A tyrosine on a helix, with two glutamates nearby, marks this site on an HTH LysR-type domain-containing protein from Lactobacillus. The binder is a 120-residue nanobody, numbered sequentially rather than by an antibody scheme. All structures and binding effects here are predictions, not measurements.

Target: MNDPDIMLNYLETLLKESNFTRAAEHLYISQPYLTQLIKRVEKKLGTTIINRDKVPFTLTESGQIYYQYLEC

Starting nanobody: QVQLVESGGGLVQAGGSLRLSCAASGSIFSIESMGWYRQAPGKQREVVATSYSDGRTKYADSVKGRFTISRDNDKNTVDLQMNNLKPEDTADYYCRALVELADGTFGLYWGQGTQVTVSS

Backbone model:
């Protein structure tokens, strides 16, 4: 579950769909699992990574740093 | 908000060349990265090439020496020059950009894709 390629796919799918339920459907996982996975990342980082104030969802500054970390 | 539009796909003989282009428009403060990924039927997507705001580029091993990414920051465009094309390069090619928005957050955007078919 800590595979960067898997996390990158989950995060990109979530941003593309801008909807947790649709993203989870595309990823063939449950929506509660995806939500908890994002919450665990945010807890470890001490900050939010997804801005949900508007659709489409965006990354916070910390979120884009995390995203680029996953890419390396 | 932000749209990406690709062009340049088509049918080409093996050994030939194509140039893909992608333009970003909309509410853009800056572009952190722009690049290309591809997906062939029944395969996982592959990141082909990325150009970063600091001038770094990254290529998939399968395309190094054959493909060249170039970026025009004034026009918010990225081009992919694809030389010595092979049948295994056949795929849908998608532009992708990580864009800083005016509110200080970052959007991830994809184009609709352009098909590249390389015949033997």
């Amino acid at each position: 579950m800590n595979d960067p390629d898997i996390m990158l796919n989950y995060l990109e799918t979530l941003l593309k769909e801008s909807n947790f339920t649709r993203a989870a459907e595309h990823l063939y996982i449950s929506q509660p699992y995806l939500t908890q996975l994002i919450k665990r990342v945010e807890k470890k980082l001490g900050t939010t990574i997804i801005n949900r104030d508007k659709v489409p969802f965006t990354l916070t500054e910390s979120g884009q740093i995390y995203y680029q970390y996953l890419e390396c | 908000q932000v749209q990406l539009v690709e062009s340049g796909g088509g049918l080409v003989q093996a050994g030939g060349s194509l140039r893909l282009s992608c333009a970003a428009s909309g509410s853009i403060f800056s572009i952190e990265s722009m690049g290309w990924y591809r997906q062939a039927p029944g395969k996982q997507r592959e990141v082909v090439a990325t150009s970063y705001s600091d001038g770094r580029t990254k290529y998939a091993d399968s395309v190094k020496g054959r493909f060249t990414i170039s970026r025009d920051n004034d026009k918010n465009t990225v081009d992919l020059q694809m030389n010595n094309l092979k049948p295994e390069d056949t795929a849908d090619y998608y532009c992708r950009a990580l864009v800083e928005l005016a509110d200080g957050t970052f959007g991830l955007y994809w184009g609709q894709g352009t098909q590249v078919t390389v015949s033997s």

Initially, the binder's Arg96 hydrogen-bonds to that tyrosine, Tyr67, and forms salt bridges with the glutamates, Glu12 and Glu71. Binder Phe106 pairs backbone to backbone with Leu59 in a target loop. Each round modifies the reference, the best design so far.

## Round 1: K58M

K58M in CDR2 is computed to be favorable and becomes the reference. Lys58 hydrogen-bonds to the backbone of target Glu71, whereas methionine only grazes Glu71 and Cys72. The benefit may be indirect, since binder Thr50 gains a hydrogen bond to Glu71 and Tyr52 settles against target Gln68.

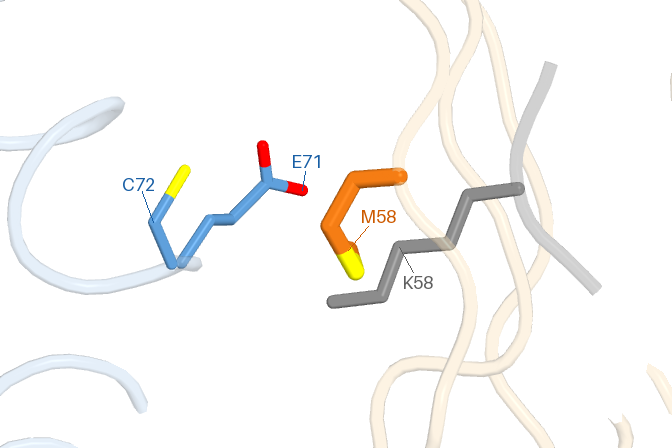
K58M beside Glu71 and Cys72, with the old side chain gray, the new one orange and target residues blue. These views use one predicted model apiece and draw its polar contacts as dashes; only those that persist from model to model count as bonds in the text.

## Round 2: G107P/L108F

With G107P/L108F in CDR3, predicted affinity is far lower. In the reference, Gly107 skims target Thr58 and Leu108 rests against Glu12, Leu15 and Tyr67. The variant cannot be placed reliably. Proline may constrain the loop, or phenylalanine may crowd the site.

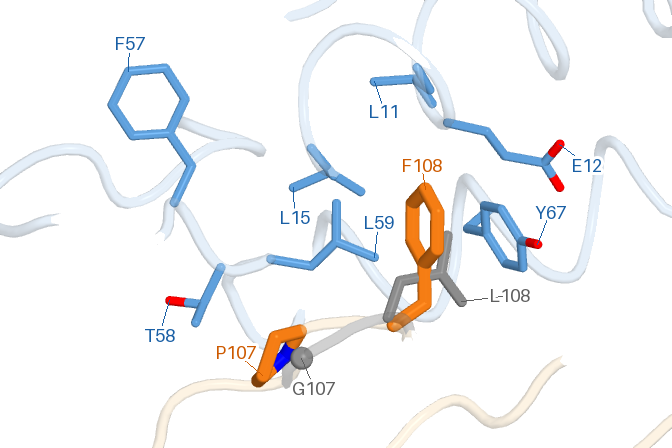
G107P/L108F overlaid on the reference pose, near target Glu12, Leu15, Thr58 and Tyr67.

## Round 3: Y52F

Y52F in CDR2 scores far below the reference. Tyr52 lies against target Gln68 and hydrogen-bonds to Glu71. Phenylalanine lacks only the hydroxyl, yet the binding mode becomes uncertain, suggesting that this hydrogen bond matters.

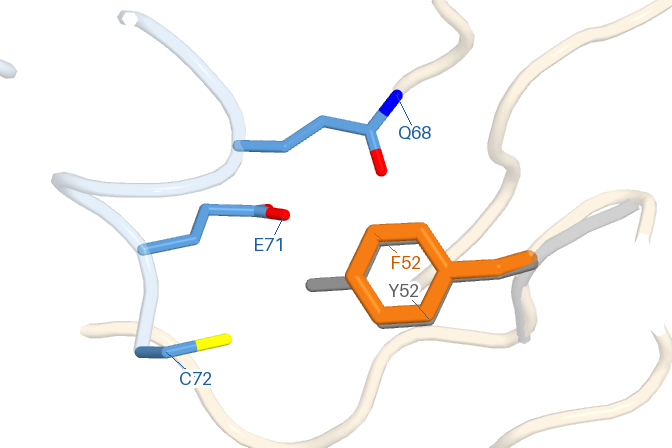
Y52F overlaid on the reference pose, with target Gln68, Glu71 and Cys72.

## Round 4: R96N

R96N in CDR3 is computed to be strongly unfavorable. The reference's arginine leans on target Tyr67 and forms a salt bridge with Glu71. Asparagine, shorter and neutral, cannot supply that bridge, and no dependable complex emerges.

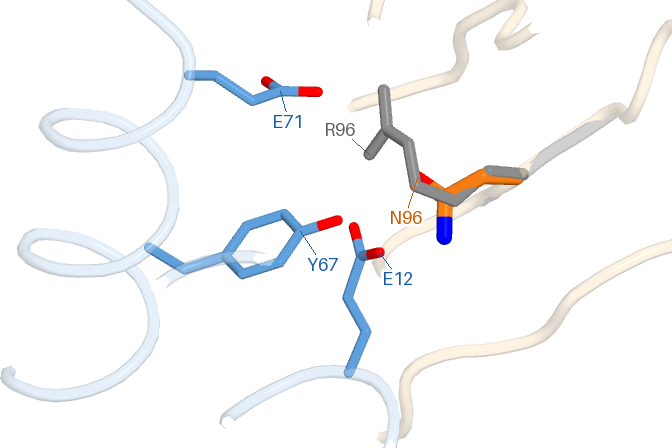
R96N overlaid on the reference pose, with target Glu12, Tyr67 and Glu71.

## Round 5: T50K/T105Y

Predicted affinity is lower for T50K/T105Y. In CDR2, Lys50 replaces threonine's hydrogen bond to target Glu71 with a salt bridge. In CDR3, Tyr105 keeps contact with target Asn51 and reaches Leu59 and Thr60, but gives up the hydrogen bond to Thr58. Binder Glu32 and Tyr52 also lose their bonds to Gln68 and Glu71, respectively, so the losses may outweigh the new bridge.

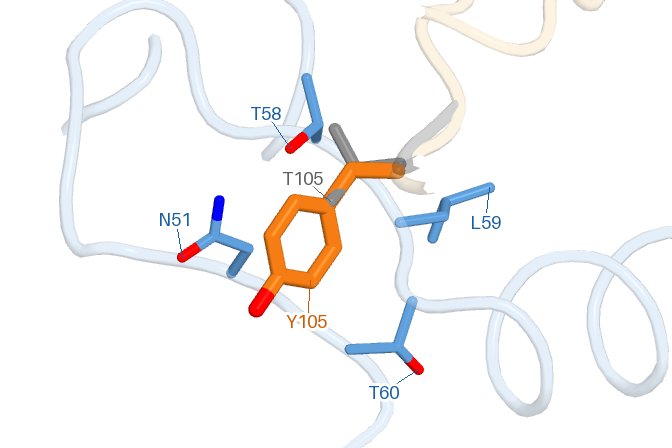
T105Y among target Asn51, Thr58, Leu59 and Thr60.

## Round 6: Y52S

Y52S scores below the reference. Serine loses tyrosine's hydrogen bond to target Glu71 and hardly reaches Gln68. The nanobody shifts, and its Glu32, Tyr37 and Thr50 lose hydrogen bonds too. A hydroxyl apparently needs the ring's reach, although the contacts do not explain why serine costs less than phenylalanine.

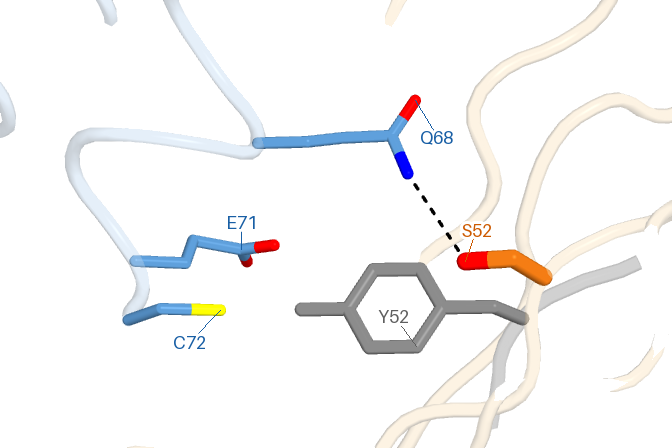
Y52S with target Gln68, Glu71 and Cys72.

## Round 7: R96S

R96S gives a much lower predicted affinity. Arginine's salt bridge to target Glu71 and contact with Tyr67 give way to an uncertain pose. As with asparagine, a short neutral side chain seems a poor match for this acidic patch.

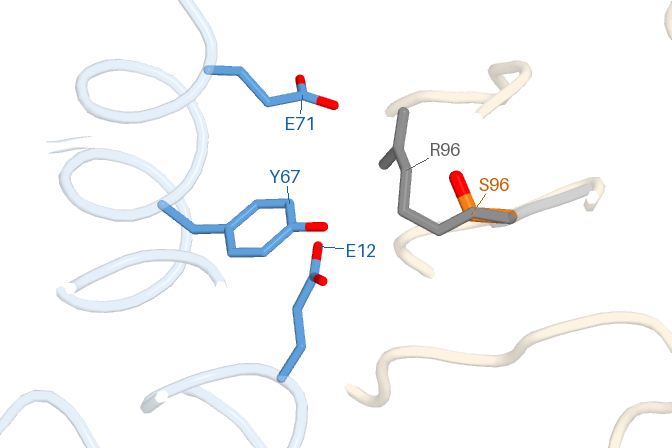
R96S overlaid on the reference pose, with target Glu12, Tyr67 and Glu71.

## Round 8: R56L

R56L in CDR2 is computed to be highly unfavorable. Arg56 only brushes target Gln68, yet the leucine variant has no trustworthy placement. So light a contact does not explain the loss, though arginine's charge may help beside an acidic surface.

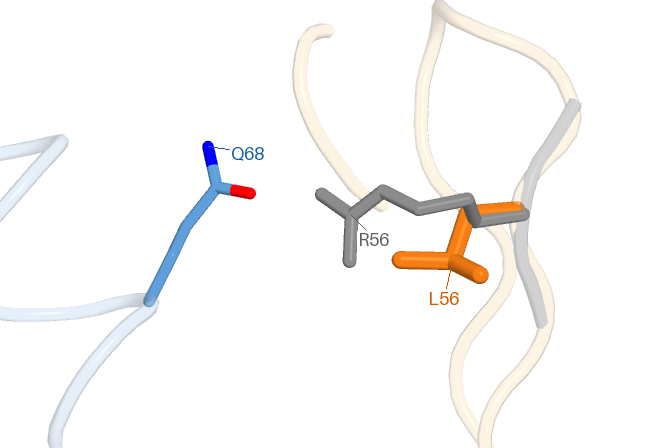
R56L overlaid on the reference pose, next to target Gln68.

## Round 9: F106Y/L108I

F106Y/L108I in CDR3 scores far below the reference. Phe106 pairs with the backbone of target Leu59 and contacts Glu61 and Gln64, while Leu108 covers Glu12, Leu15 and Tyr67. The variant's pose is unreliable, and this round cannot separate the added hydroxyl from isoleucine's branching near the backbone.

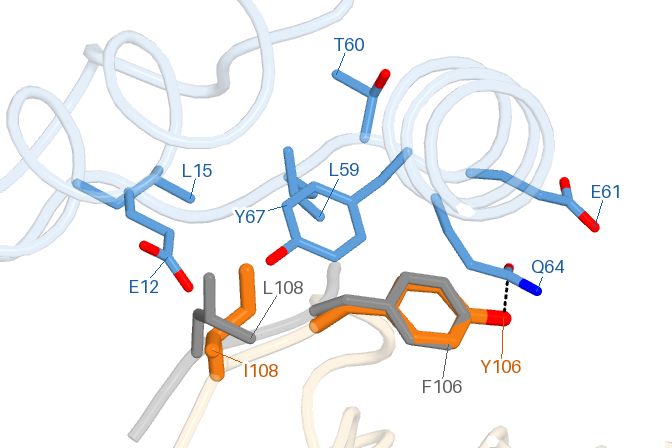
F106Y/L108I with target Glu12, Leu15, Leu59, Glu61, Gln64 and Tyr67.

## Round 10: L98F/T105G

For L98F/T105G, both in CDR3, predicted affinity is much lower. Leu98 sits against target Gln68, and Thr105 contacts Asn51 and hydrogen-bonds to Thr58. The variant finds no convincing fit, perhaps because the ring is too bulky or because glycine removes that bond and loosens the loop.

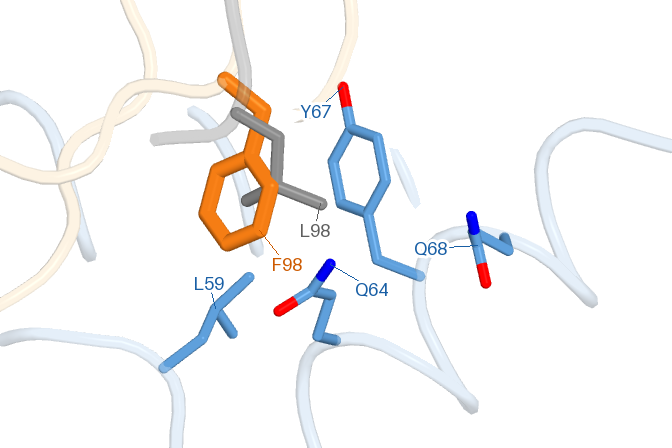
L98F near target Leu59, Gln64, Tyr67 and Gln68.

## Round 11: R96K

R96K scores above the reference and is carried forward. The reference's arginine contacts target Tyr67 and bridges to Glu71. Lysine bridges both Glu12 and Glu71 and hydrogen-bonds to Tyr67, as arginine does in the starting design. Binder Tyr37 and Thr50 lose hydrogen bonds, but the compact positive tip may now fit better between the glutamates.

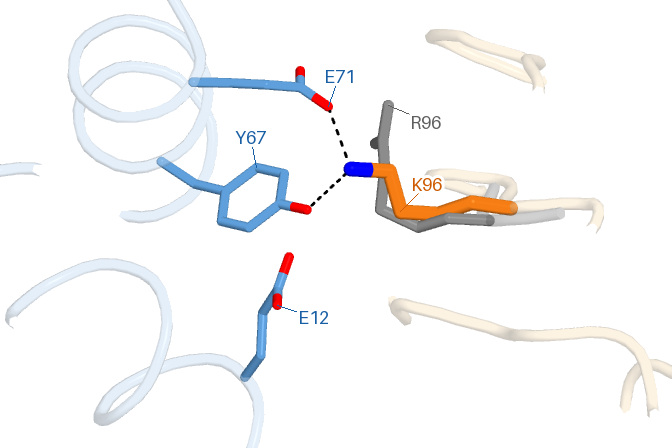
R96K with target Glu12, Tyr67 and Glu71.

## Round 12: F106Y

F106Y alone leaves predicted affinity about the same and is not kept. Tyrosine preserves phenylalanine's backbone bond to target Leu59 and contacts with Glu61 and Gln64, adding Thr60. This tolerance points to L108I as the likelier problem in round 9, although the reference has since changed.

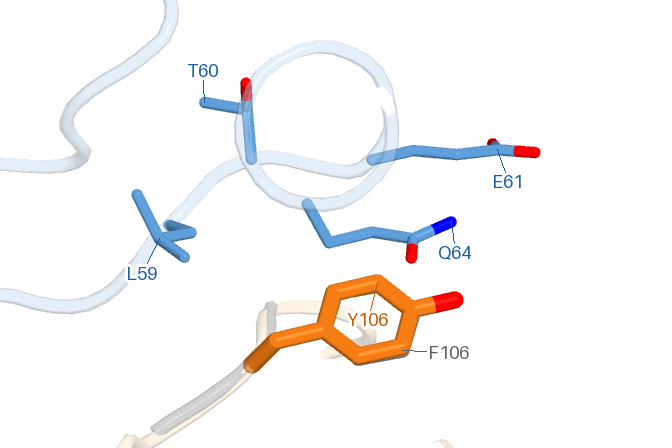
F106Y with target Leu59, Thr60, Glu61 and Gln64.

## Round 13: L101Q

L101Q in CDR3 scores level with the reference, which stays in place. Leucine only skims target Thr58, and glutamine makes no lasting contact. The position appears to contribute little to the interface.

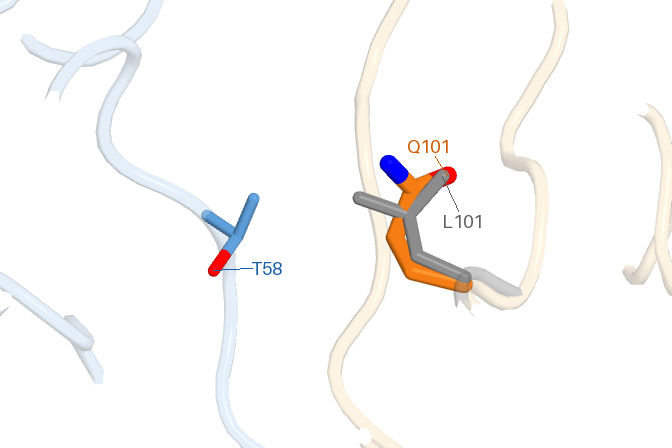
L101Q near target Thr58.

## Round 14: L101F/L108M

L101F/L108M is computed to be very unfavorable. Phe101 meets target Thr58 more fully than leucine, and Met108 retains the contacts with Glu12, Leu15 and Tyr67. Binder Leu98 leaves Gln68, but framework Tyr37 and Val47 gain interactions. These contacts do not account for the drop.

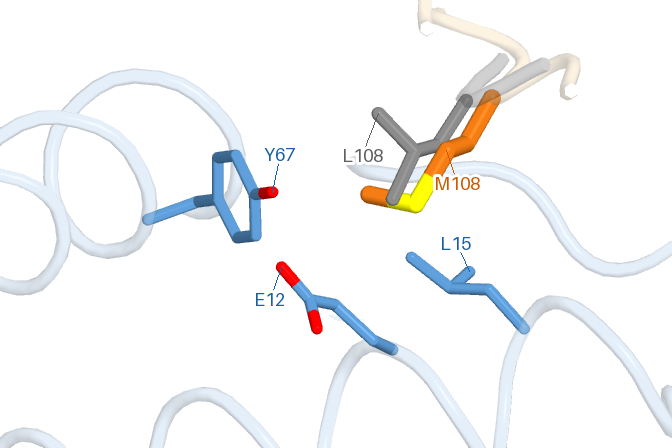
L108M against target Glu12, Leu15 and Tyr67.

## Round 15: E32N/G107L

Predicted affinity is higher with E32N/G107L, which becomes the reference. In CDR1, Asn32 hydrogen-bonds to target Gln68, where glutamate only grazes Gln64 and Gln68. In CDR3, Leu107 lies against target Pro56 and Thr58, a surface glycine leaves mostly bare. Binder Arg56 also gains a hydrogen bond to Gln68, and Thr50 regains its bond to Glu71. Removing a negative charge and adding nonpolar contact could both help, but neither is tested alone.

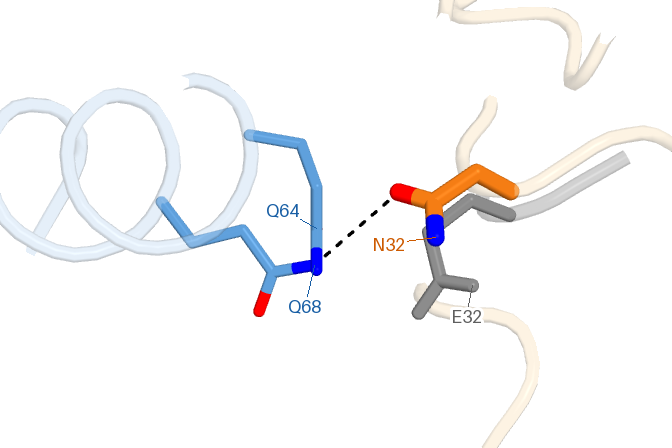
E32N with target Gln64 and Gln68.

## Round 16: Y52R/R56N

Y52R/R56N in CDR2 scores far below the reference. Arg52 keeps contact with target Gln68 and hydrogen-bonds to it, but loses tyrosine's bond to Glu71. Asn56 drops arginine's bond to Gln68, and binder Lys96 loses its bridge to Glu12. Moving the arginine apparently cannot reproduce the earlier network.

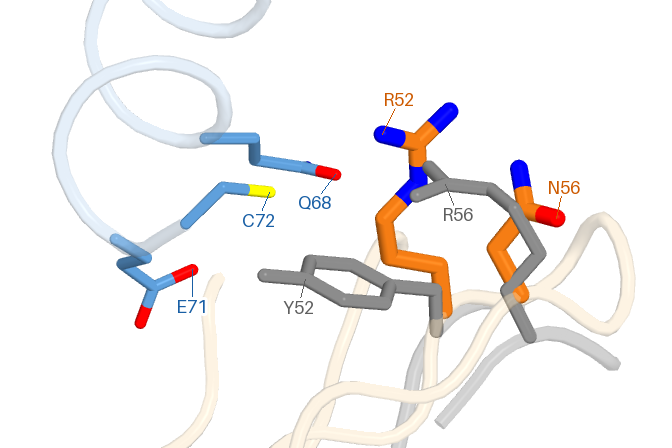
Y52R/R56N with target Gln68, Glu71 and Cys72.

## Round 17: R56K/T105V

With R56K/T105V, predicted affinity is far lower. Lys56 keeps the charge but loses arginine's hydrogen bond to target Gln68. Val105 touches target Thr58 but lacks threonine's hydroxyl to bond with it. Binder Asn32 also releases Gln68, and binder Glu100 approaches the like-charged target Glu61. Either substitution could be responsible.

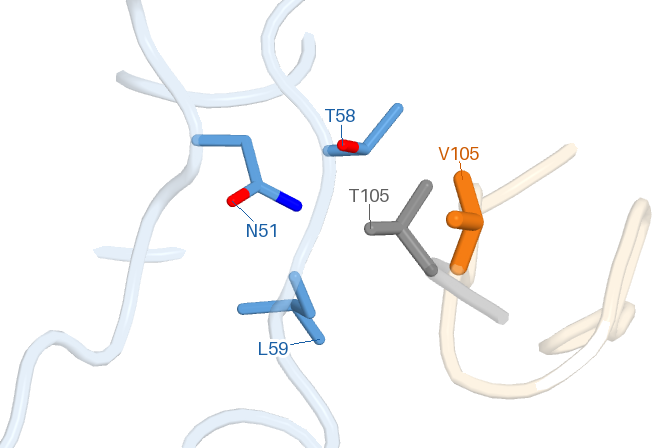
T105V near target Asn51, Thr58 and Leu59.

## What the predictions favor

The best design, from round 15, carries E32N/K58M/R96K/G107L. It scores far above the start, with a confidently modelled interface.

Final nanobody: QVQLVESGGGLVQAGGSLRLSCAASGSIFSINSMGWYRQAPGKQREVVATSYSDGRTMYADSVKGRFTISRDNDKNTVDLQMNNLKPEDTADYYCKALVELADGTFLLYWGQGTQVTVSS

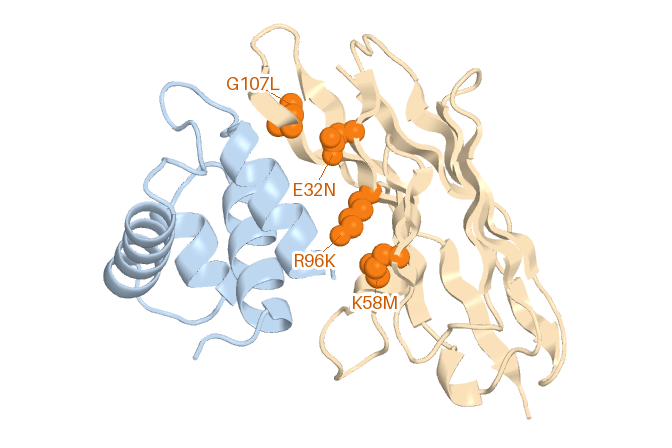
The final complex, with the target pale blue, the binder pale orange and the substituted side chains as orange spheres.

The predictions favor a long, positive side chain at binder position 96, preferably lysine, between target Glu12 and Glu71. Binder Tyr52 supplies both a ring against Gln68 and a hydroxyl for Glu71. Arg56 and Asn32 hydrogen-bond to Gln68, and methionine is preferred to lysine at 58, beside Cys72.

Along the target loop, the favored CDR3 has Thr105 bonded to Thr58, phenylalanine or tyrosine at 106 paired with the Leu59 backbone, and Leu107 against Pro56. Binder Leu108 covers Glu12 and Tyr67, while framework Arg45 and Trp110 also meet the Glu12 helix.

The predictions argue against short neutral residues at 96 and against replacing Tyr52 or Arg56. Every variant altering Thr105 or Leu108 also scores lower, though always with a second substitution present, so that warning is less certain.